Q: How does a binder grip a surface where charges of both signs sit among a few hydrophobic groups?

A: It must cover the hydrophobic groups while leaving each charge either solvated or paired. That is the problem on this thioredoxin from Microbacteriaceae, where a charged helix lies beside strands and a loop. Every statement about binding here comes from predicted structures, with nothing measured.

Q: The target sequence is: MITVYGKPDCTDWARSKAILESMGLTYRFLDIASDFEAGKRAENISGGQSSPVIVFPDGSFVVEPSDEELTAKLNR

The starting helical minibinder, our first reference, is: SLMEEKKKEFEELLKELVEEMKEEMRKAYEEAKKSGEDIEEALQRVKNKAIIEAYEIKEEVGLPPSEELVDMINKALNSAYDEMKKELLGQ

Backbone model:
């Protein structure tokens, strides 16, 4: 399961969301603005406070990915 | 109280998860060593999966969000991870 830590109104997330959905991928979204535990979890995983943090089923992750970075990760 | 009972249950499950994380780290270390994969990246992926699982367990037990539980999870997993990483990498 892909897990996304982000803010619903973030434009960076909006772009990544569009890519995930265009590829037919399912994901769990955790709103770090309203859920402090999700925020702390994302910080422990990423080592910082930037969002979105997208965590893949194998435990790897990307932070604020460009469209190219995200697409490359999803194809591999 | 019921909340204290749930917290004790979670603490026991978290201890089990820590031991599972350590075993998965040993397996990931051996696999990465054989394959030539970056060992630290392989170990970090194991920790990230354990972090996510800890919060899933907390939800299944029925514990509400709390700073105390966040601190408990982070301390348990990060300290065990650092100790196991030191053992495997010979630091």

What does K58I/P64V do to the binder?

A: Predicted binding is sharply reduced, and the mutant has no reliable placement. K58, in the binder's second helix, forms a salt bridge with target E37, which isoleucine cannot do. P64, in the following loop, only grazes E37 but may shape the backbone. Either loss could matter.

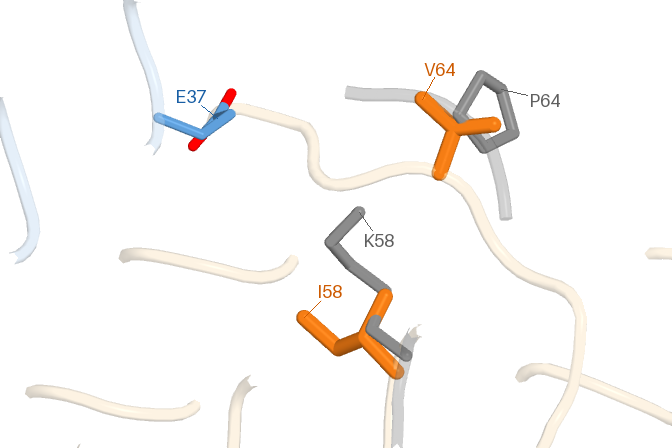
K58I/P64V near target E37, with old side chains in gray, new ones in orange and target residues in blue. Throughout, dashed lines are the polar contacts of just the one model drawn; the text goes by what most predictions agree on, which may be fewer bonds.

Q: What about R45E/E59L, both in the second helix?

A: The pair is computed to be very unfavorable, again without a dependable pose. R45 rests against target D58, G59 and S60, where glutamate might be repelled by the aspartate. Leucine at 59 also gives up a salt bridge to target R28.

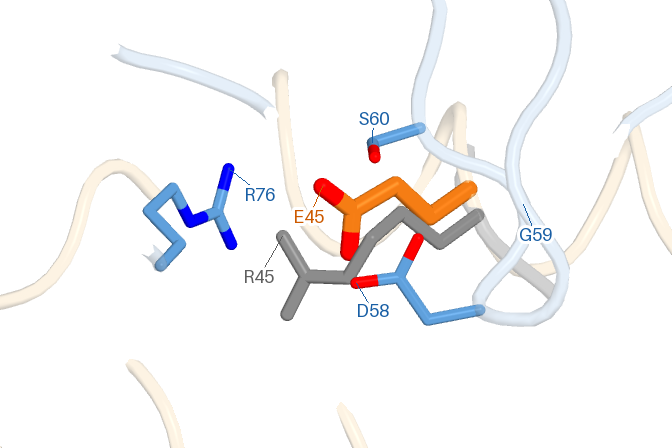
R45E with target D58, G59, S60 and R76.

Q: And E5A/V70S?

A: Predicted binding is reduced. Position 5, in the first helix, stays clear of the target. V70, in the third, lies against target E37 and K40. Serine hydrogen-bonds to E37, and binder E67 and D71 gain salt bridges to K40, but these exposed polar links may not repay the lost nonpolar contact.

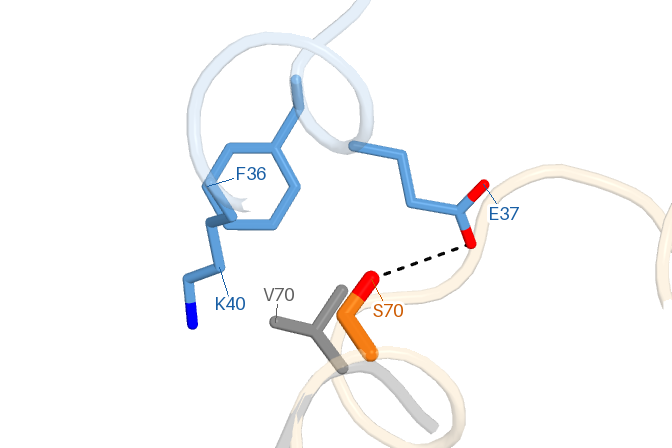
V70S with target F36, E37 and K40.

Q: How does V70A/S79G fare?

A: This mutant is also computed to be unfavorable. Alanine scarcely reaches target E37 and K40, and binder I51 loses target I45, although the same salt bridges to K40 appear. Position 79 is off the interface, but glycine could loosen the third helix.

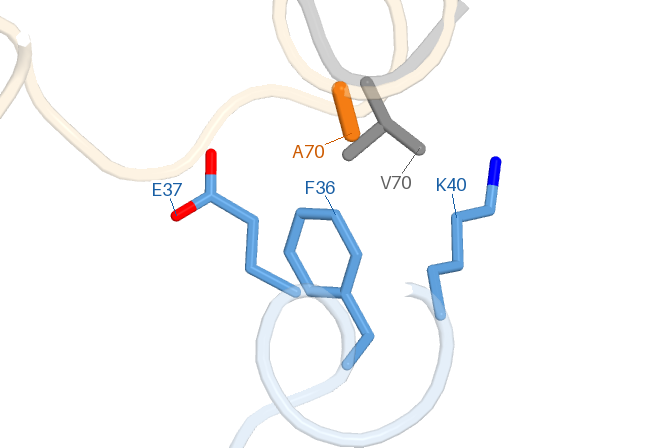
V70A with target F36, E37 and K40.

Q: What happens with K49V/I51L/N74S?

A: Predicted binding is improved, and this becomes the reference. In the second helix, V49 only brushes the target loop where lysine lay against D58 and G59, while L51 keeps isoleucine's partners, target R41, N44 and I45. In the third, both S74 and N78 are left without their hydrogen bonds to target N44. Leucine may fit better or favor the helix, but the contacts do not explain the gain or single out a substitution.

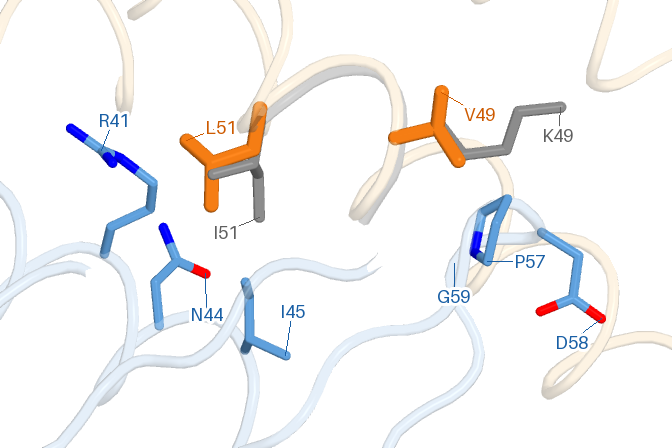
I51L and K49V with target R41, N44, I45, P57, D58 and G59.

Q: What does P65V do on its own?

A: It reduces predicted binding. The loop proline touches target F36 and E37, whereas valine keeps only E37. The backbone hydrogen bond from binder S66 to E37 disappears, as does L51's contact with target R41. The proline ring probably both covers the phenylalanine and holds the loop in shape.

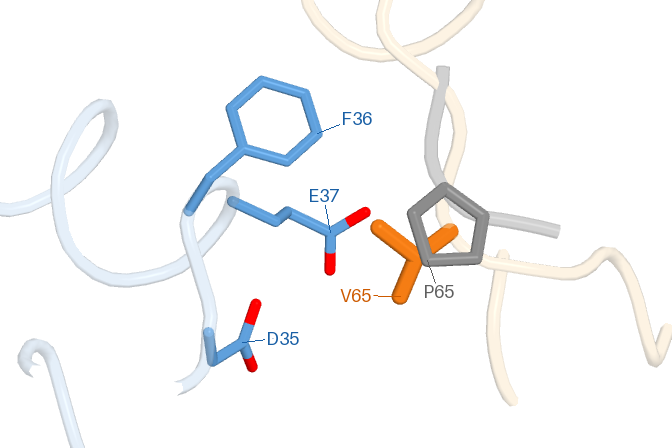
P65V with target D35, F36 and E37.

Q: And Y55V, in the second helix?

A: The substitution is computed to be unfavorable. Valine still meets target E37 and R41, as tyrosine does, but binder L51 loses target R41 and I45, and the S66 hydrogen bond goes. The broad ring seems to help seat its neighbors, and a β-branched residue is less suited to a helix.

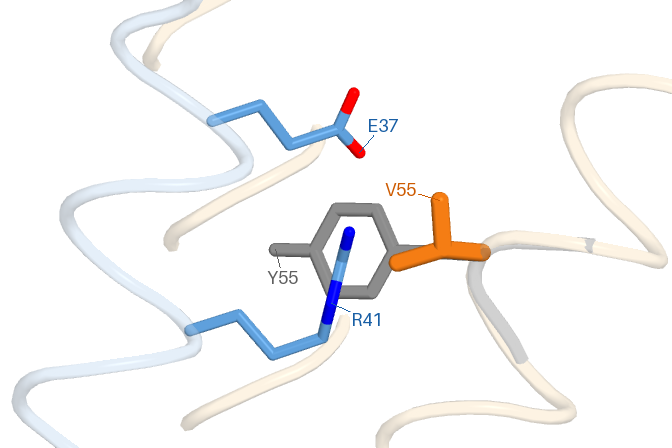
Y55V with target E37 and R41.

Q: How about V49I/E53T/V70S?

A: Predicted binding is reduced. I49 makes fuller contact with target D58 and G59, and position 53 stays off the interface. S70 again hydrogen-bonds to target E37, with salt bridges forming nearby to K40, while binder E67 leaves target F36. The recurring pattern suggests valine suits position 70, though other substitutions accompany each change there.

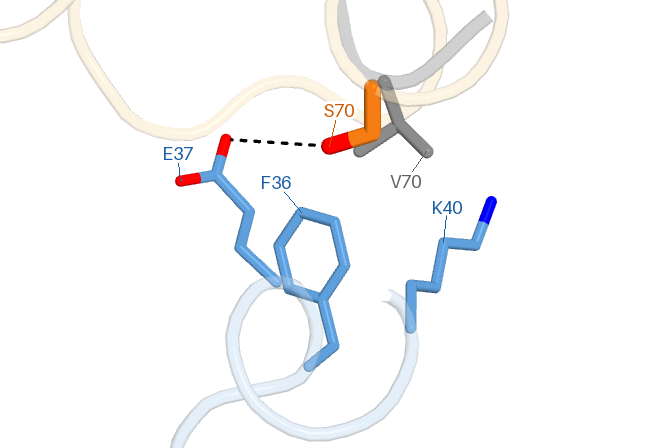
V70S with target F36, E37 and K40.

Q: What comes of K58A?

A: A large reduction in predicted binding. The salt bridge to target E37 vanishes, binder L51 loses target N44, and V70 loses target K40. With nothing else substituted, this points to the lysine as an anchor, and its loss could also account for K58I/P64V.

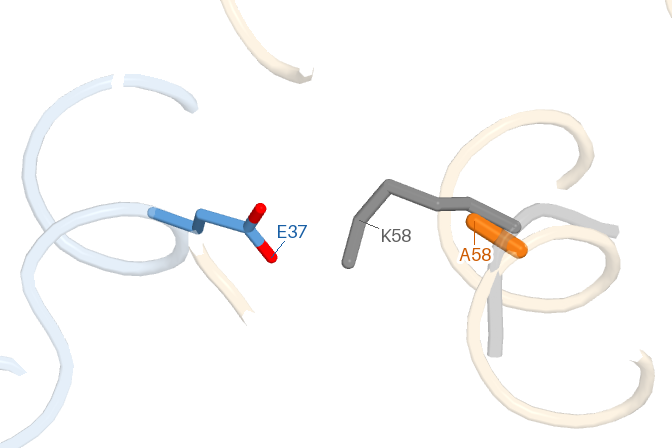
K58A with target E37.

Q: What of R45N/E56H?

A: Together they are computed to be unfavorable. Asparagine keeps target G59 and S60 but no longer reaches D58, and binder S74 gains a hydrogen bond to target N44. Position 56 has no lasting contact either way, so the cause is unclear.

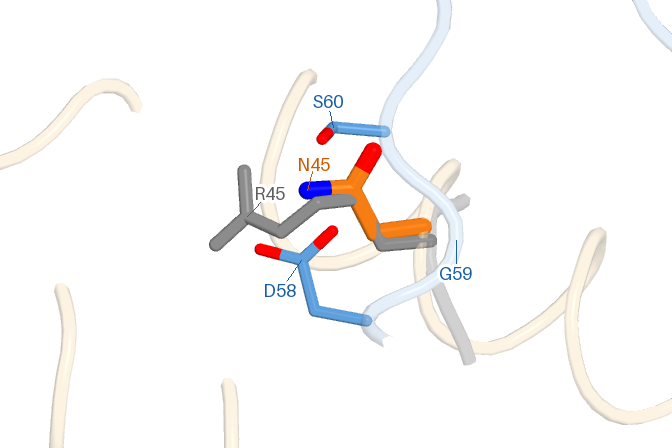
R45N with target D58, G59 and S60.

Q: And I52L/E67N?

A: Predicted binding is essentially unchanged, so the reference stays. Both isoleucine and leucine at 52, in the second helix, only skim target Y5 and V55, with leucine also brushing R41. N67 has less contact with target F36, and the S66 hydrogen bond is lost, so neither appears essential here.

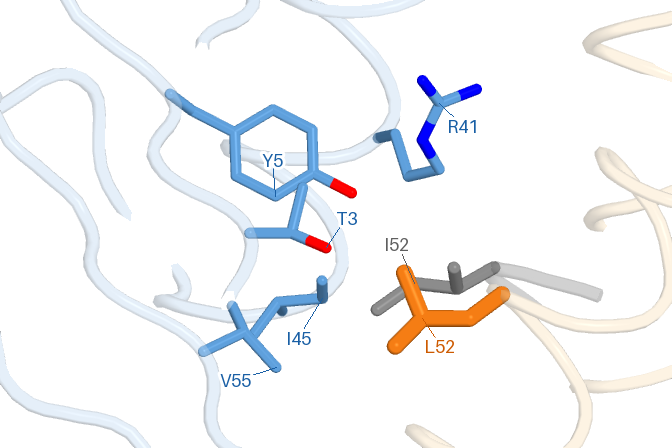
I52L with target T3, Y5, R41, I45 and V55.

Q: What does R45A do?

A: It improves predicted binding and is carried forward. Alanine touches only target G59, giving up D58 and S60, while binder Q44 gains a hydrogen bond to the backbone of target I45. A compact, helix-favoring side chain may let the helix settle against the glycine. Glutamate and asparagine, each tried with another substitution, offer no such small nonpolar face.

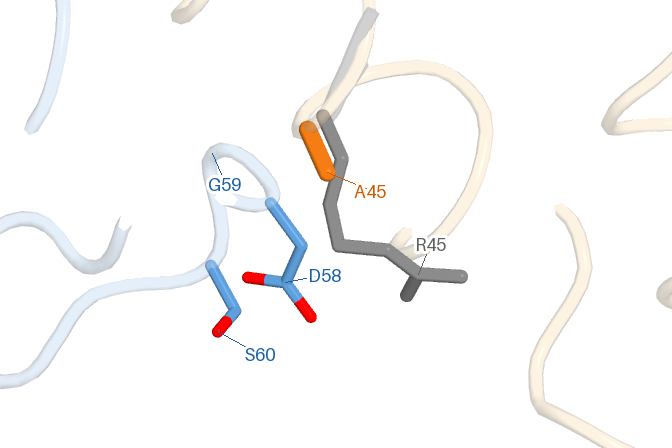
R45A with target D58, G59 and S60.

Q: How does E67P fare, early in the third helix?

A: It is computed to be strongly unfavorable. Glutamate lies against target F36, but proline turns up beside target I45 and F61, implying that the binder has shifted. Since asparagine is tolerated in I52L/E67N, proline's backbone constraint is a likelier cause than the missing charge.

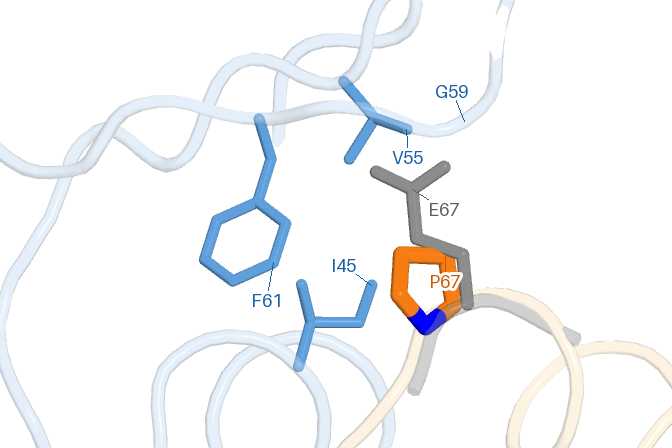
E67P with target I45, V55, G59 and F61, the old binder overlaid on the new pose.

Q: What about V18A/I52D?

A: Predicted binding is greatly reduced. The binder adopts a different pose, with position 52 leaving target V55 to touch F36 and form a salt bridge with K40. Position 18, in the first helix, makes no lasting target contact, but shrinking it might disturb the binder's core.

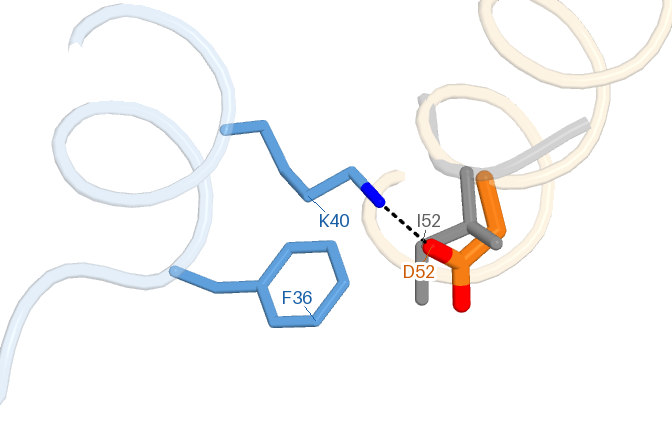
I52D with target F36 and K40, the old binder overlaid on the new pose.

Q: And L51F/E59D?

A: These are computed to be highly unfavorable, leaving no trustworthy pose. L51 nestles among target R41, N44 and I45, where a rigid aromatic ring may not fit. E59 has no persistent contact in this reference, which makes phenylalanine the likelier culprit, though that remains an inference.

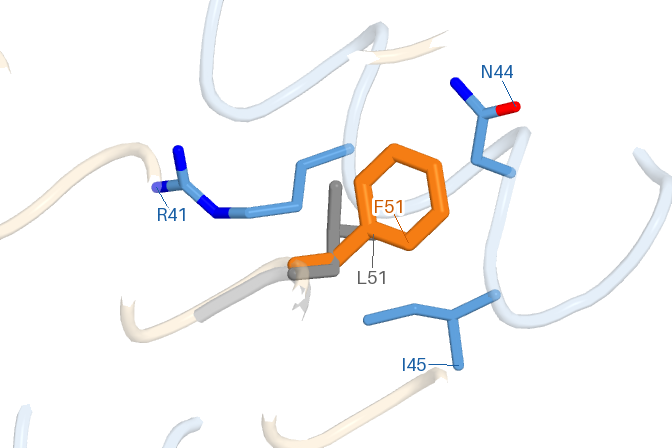
L51F with target R41, N44 and I45.

Q: What happens with I52D/Y81L?

A: Predicted binding is improved, giving a new reference. Aspartate trades contact with target V55 for salt bridges to R28 and R41, and binder N78 regains its hydrogen bond to target N44. Against that, Q44's hydrogen bond and V70's contact with target E37 go, and binder E59 approaches the like-charged E37. Position 81 is off the interface. Pairing with the arginines plausibly helps, but V18A/I52D has the same aspartate, so the outcome depends on the accompanying substitution.

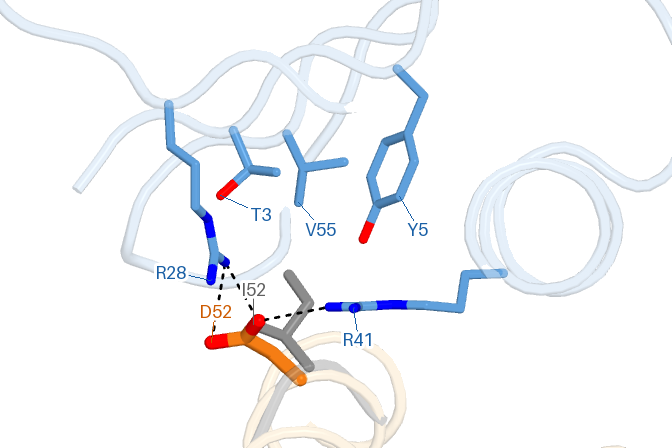
I52D with target T3, Y5, R28, R41 and V55.

Q: How about A45N/V70K/N78T?

A: Predicted binding is heavily reduced. N45 touches target S60 as well as G59, but K70 loses target K40, perhaps through repulsion, and T78 drops the hydrogen bond to target N44. Binder K47 also loses its bond to N44, and L51 leaves target R41. A new salt bridge from binder E56 to target R28 does not compensate.

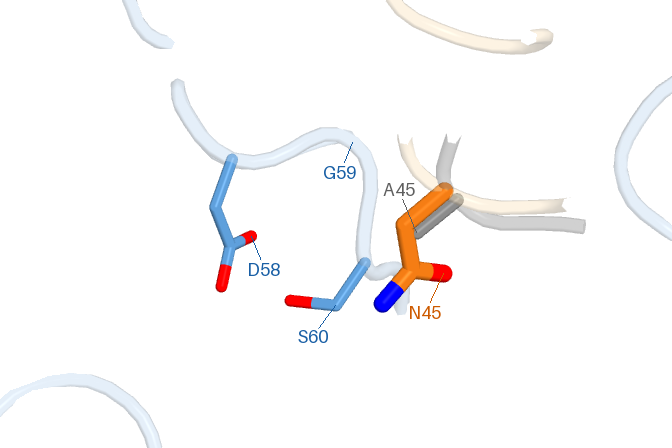
A45N with target D58, G59 and S60.

Q: What does D52E do?

A: It is computed to be markedly unfavorable. Glutamate keeps the salt bridges to target R28 and R41 and adds a hydrogen bond to Y5, while the bond to target N44 passes from binder N78 to S74. These contacts do not explain the drop. Possibly the longer, more flexible acid fits the space less well.

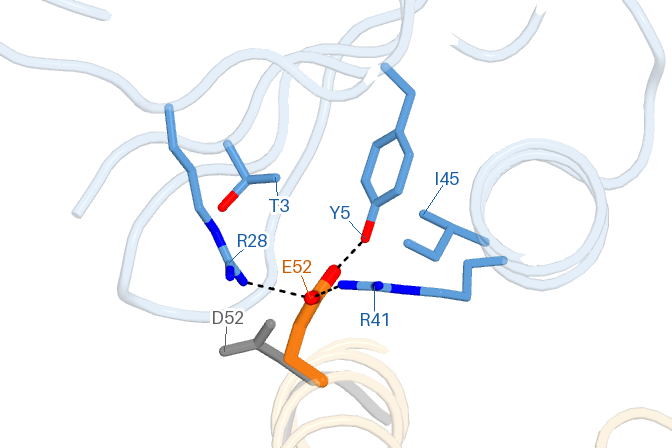
D52E with target T3, Y5, R28, R41 and I45.

Q: And Y55E/V70Y?

A: Predicted binding is severely reduced, with no credible placement. Glutamate removes the ring lying against target E37 and R41 and brings negative charge near E37. Tyrosine at 70 may crowd target K40. Their effects cannot be separated.

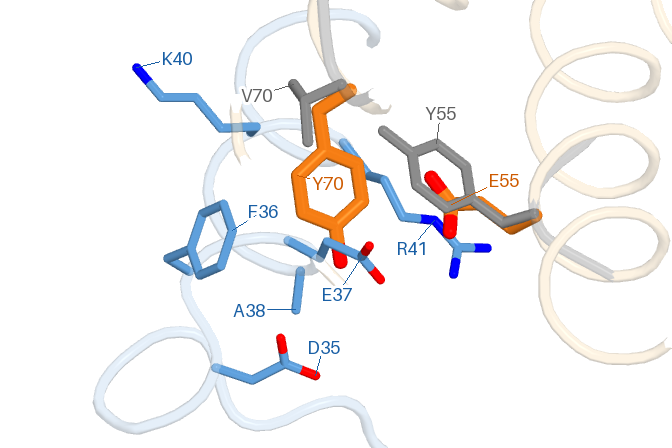
V70Y/Y55E with target D35, F36, E37, A38, K40 and R41, the mutant overlaid on the reference pose.

Q: Which design is best overall?

A: The one carrying R45A/K49V/I51L/I52D/N74S/Y81L. Its predicted binding is greatly improved over the start, and its interface is modelled with confidence.

Its sequence is: SLMEEKKKEFEELLKELVEEMKEEMRKAYEEAKKSGEDIEEALQAVKNVALDEAYEIKEEVGLPPSEELVDMISKALNSALDEMKKELLGQ

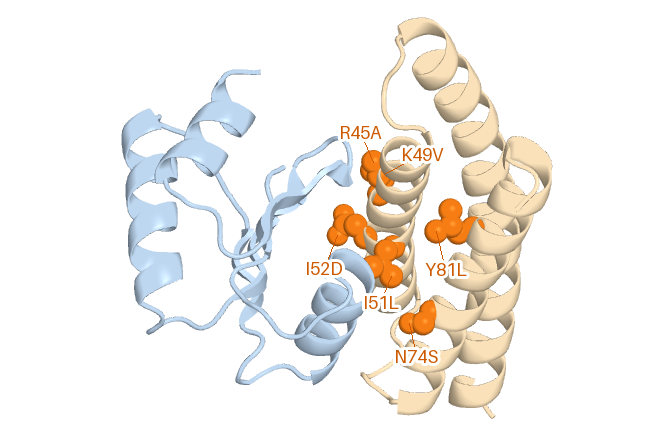
The whole final complex, with the target pale blue, the binder pale orange and side chains that differ from the start as orange spheres.

Q: What does this target want from a binder?

A: The predictions favor a second helix with alanine at 45 against target G59, and N48 hydrogen-bonded to that glycine's backbone. They favor leucine at 51 among target R41, N44 and I45, a short acid at 52 between R28 and R41, tyrosine at 55 over E37 and R41, and lysine at 58 paired with E37. Binder P65 covers target F36 and V70 meets K40, while K47 and N78 hydrogen-bond to target N44.

The clearest things to avoid are removing K58, replacing P65 or Y55 with valine, putting proline at 67 and lengthening D52. Combined substitutions also caution against an aromatic at 51, replacing V70 and shrinking V18. In these predictions, extra salt bridges and hydrogen bonds seem to count for less than side chains that fit.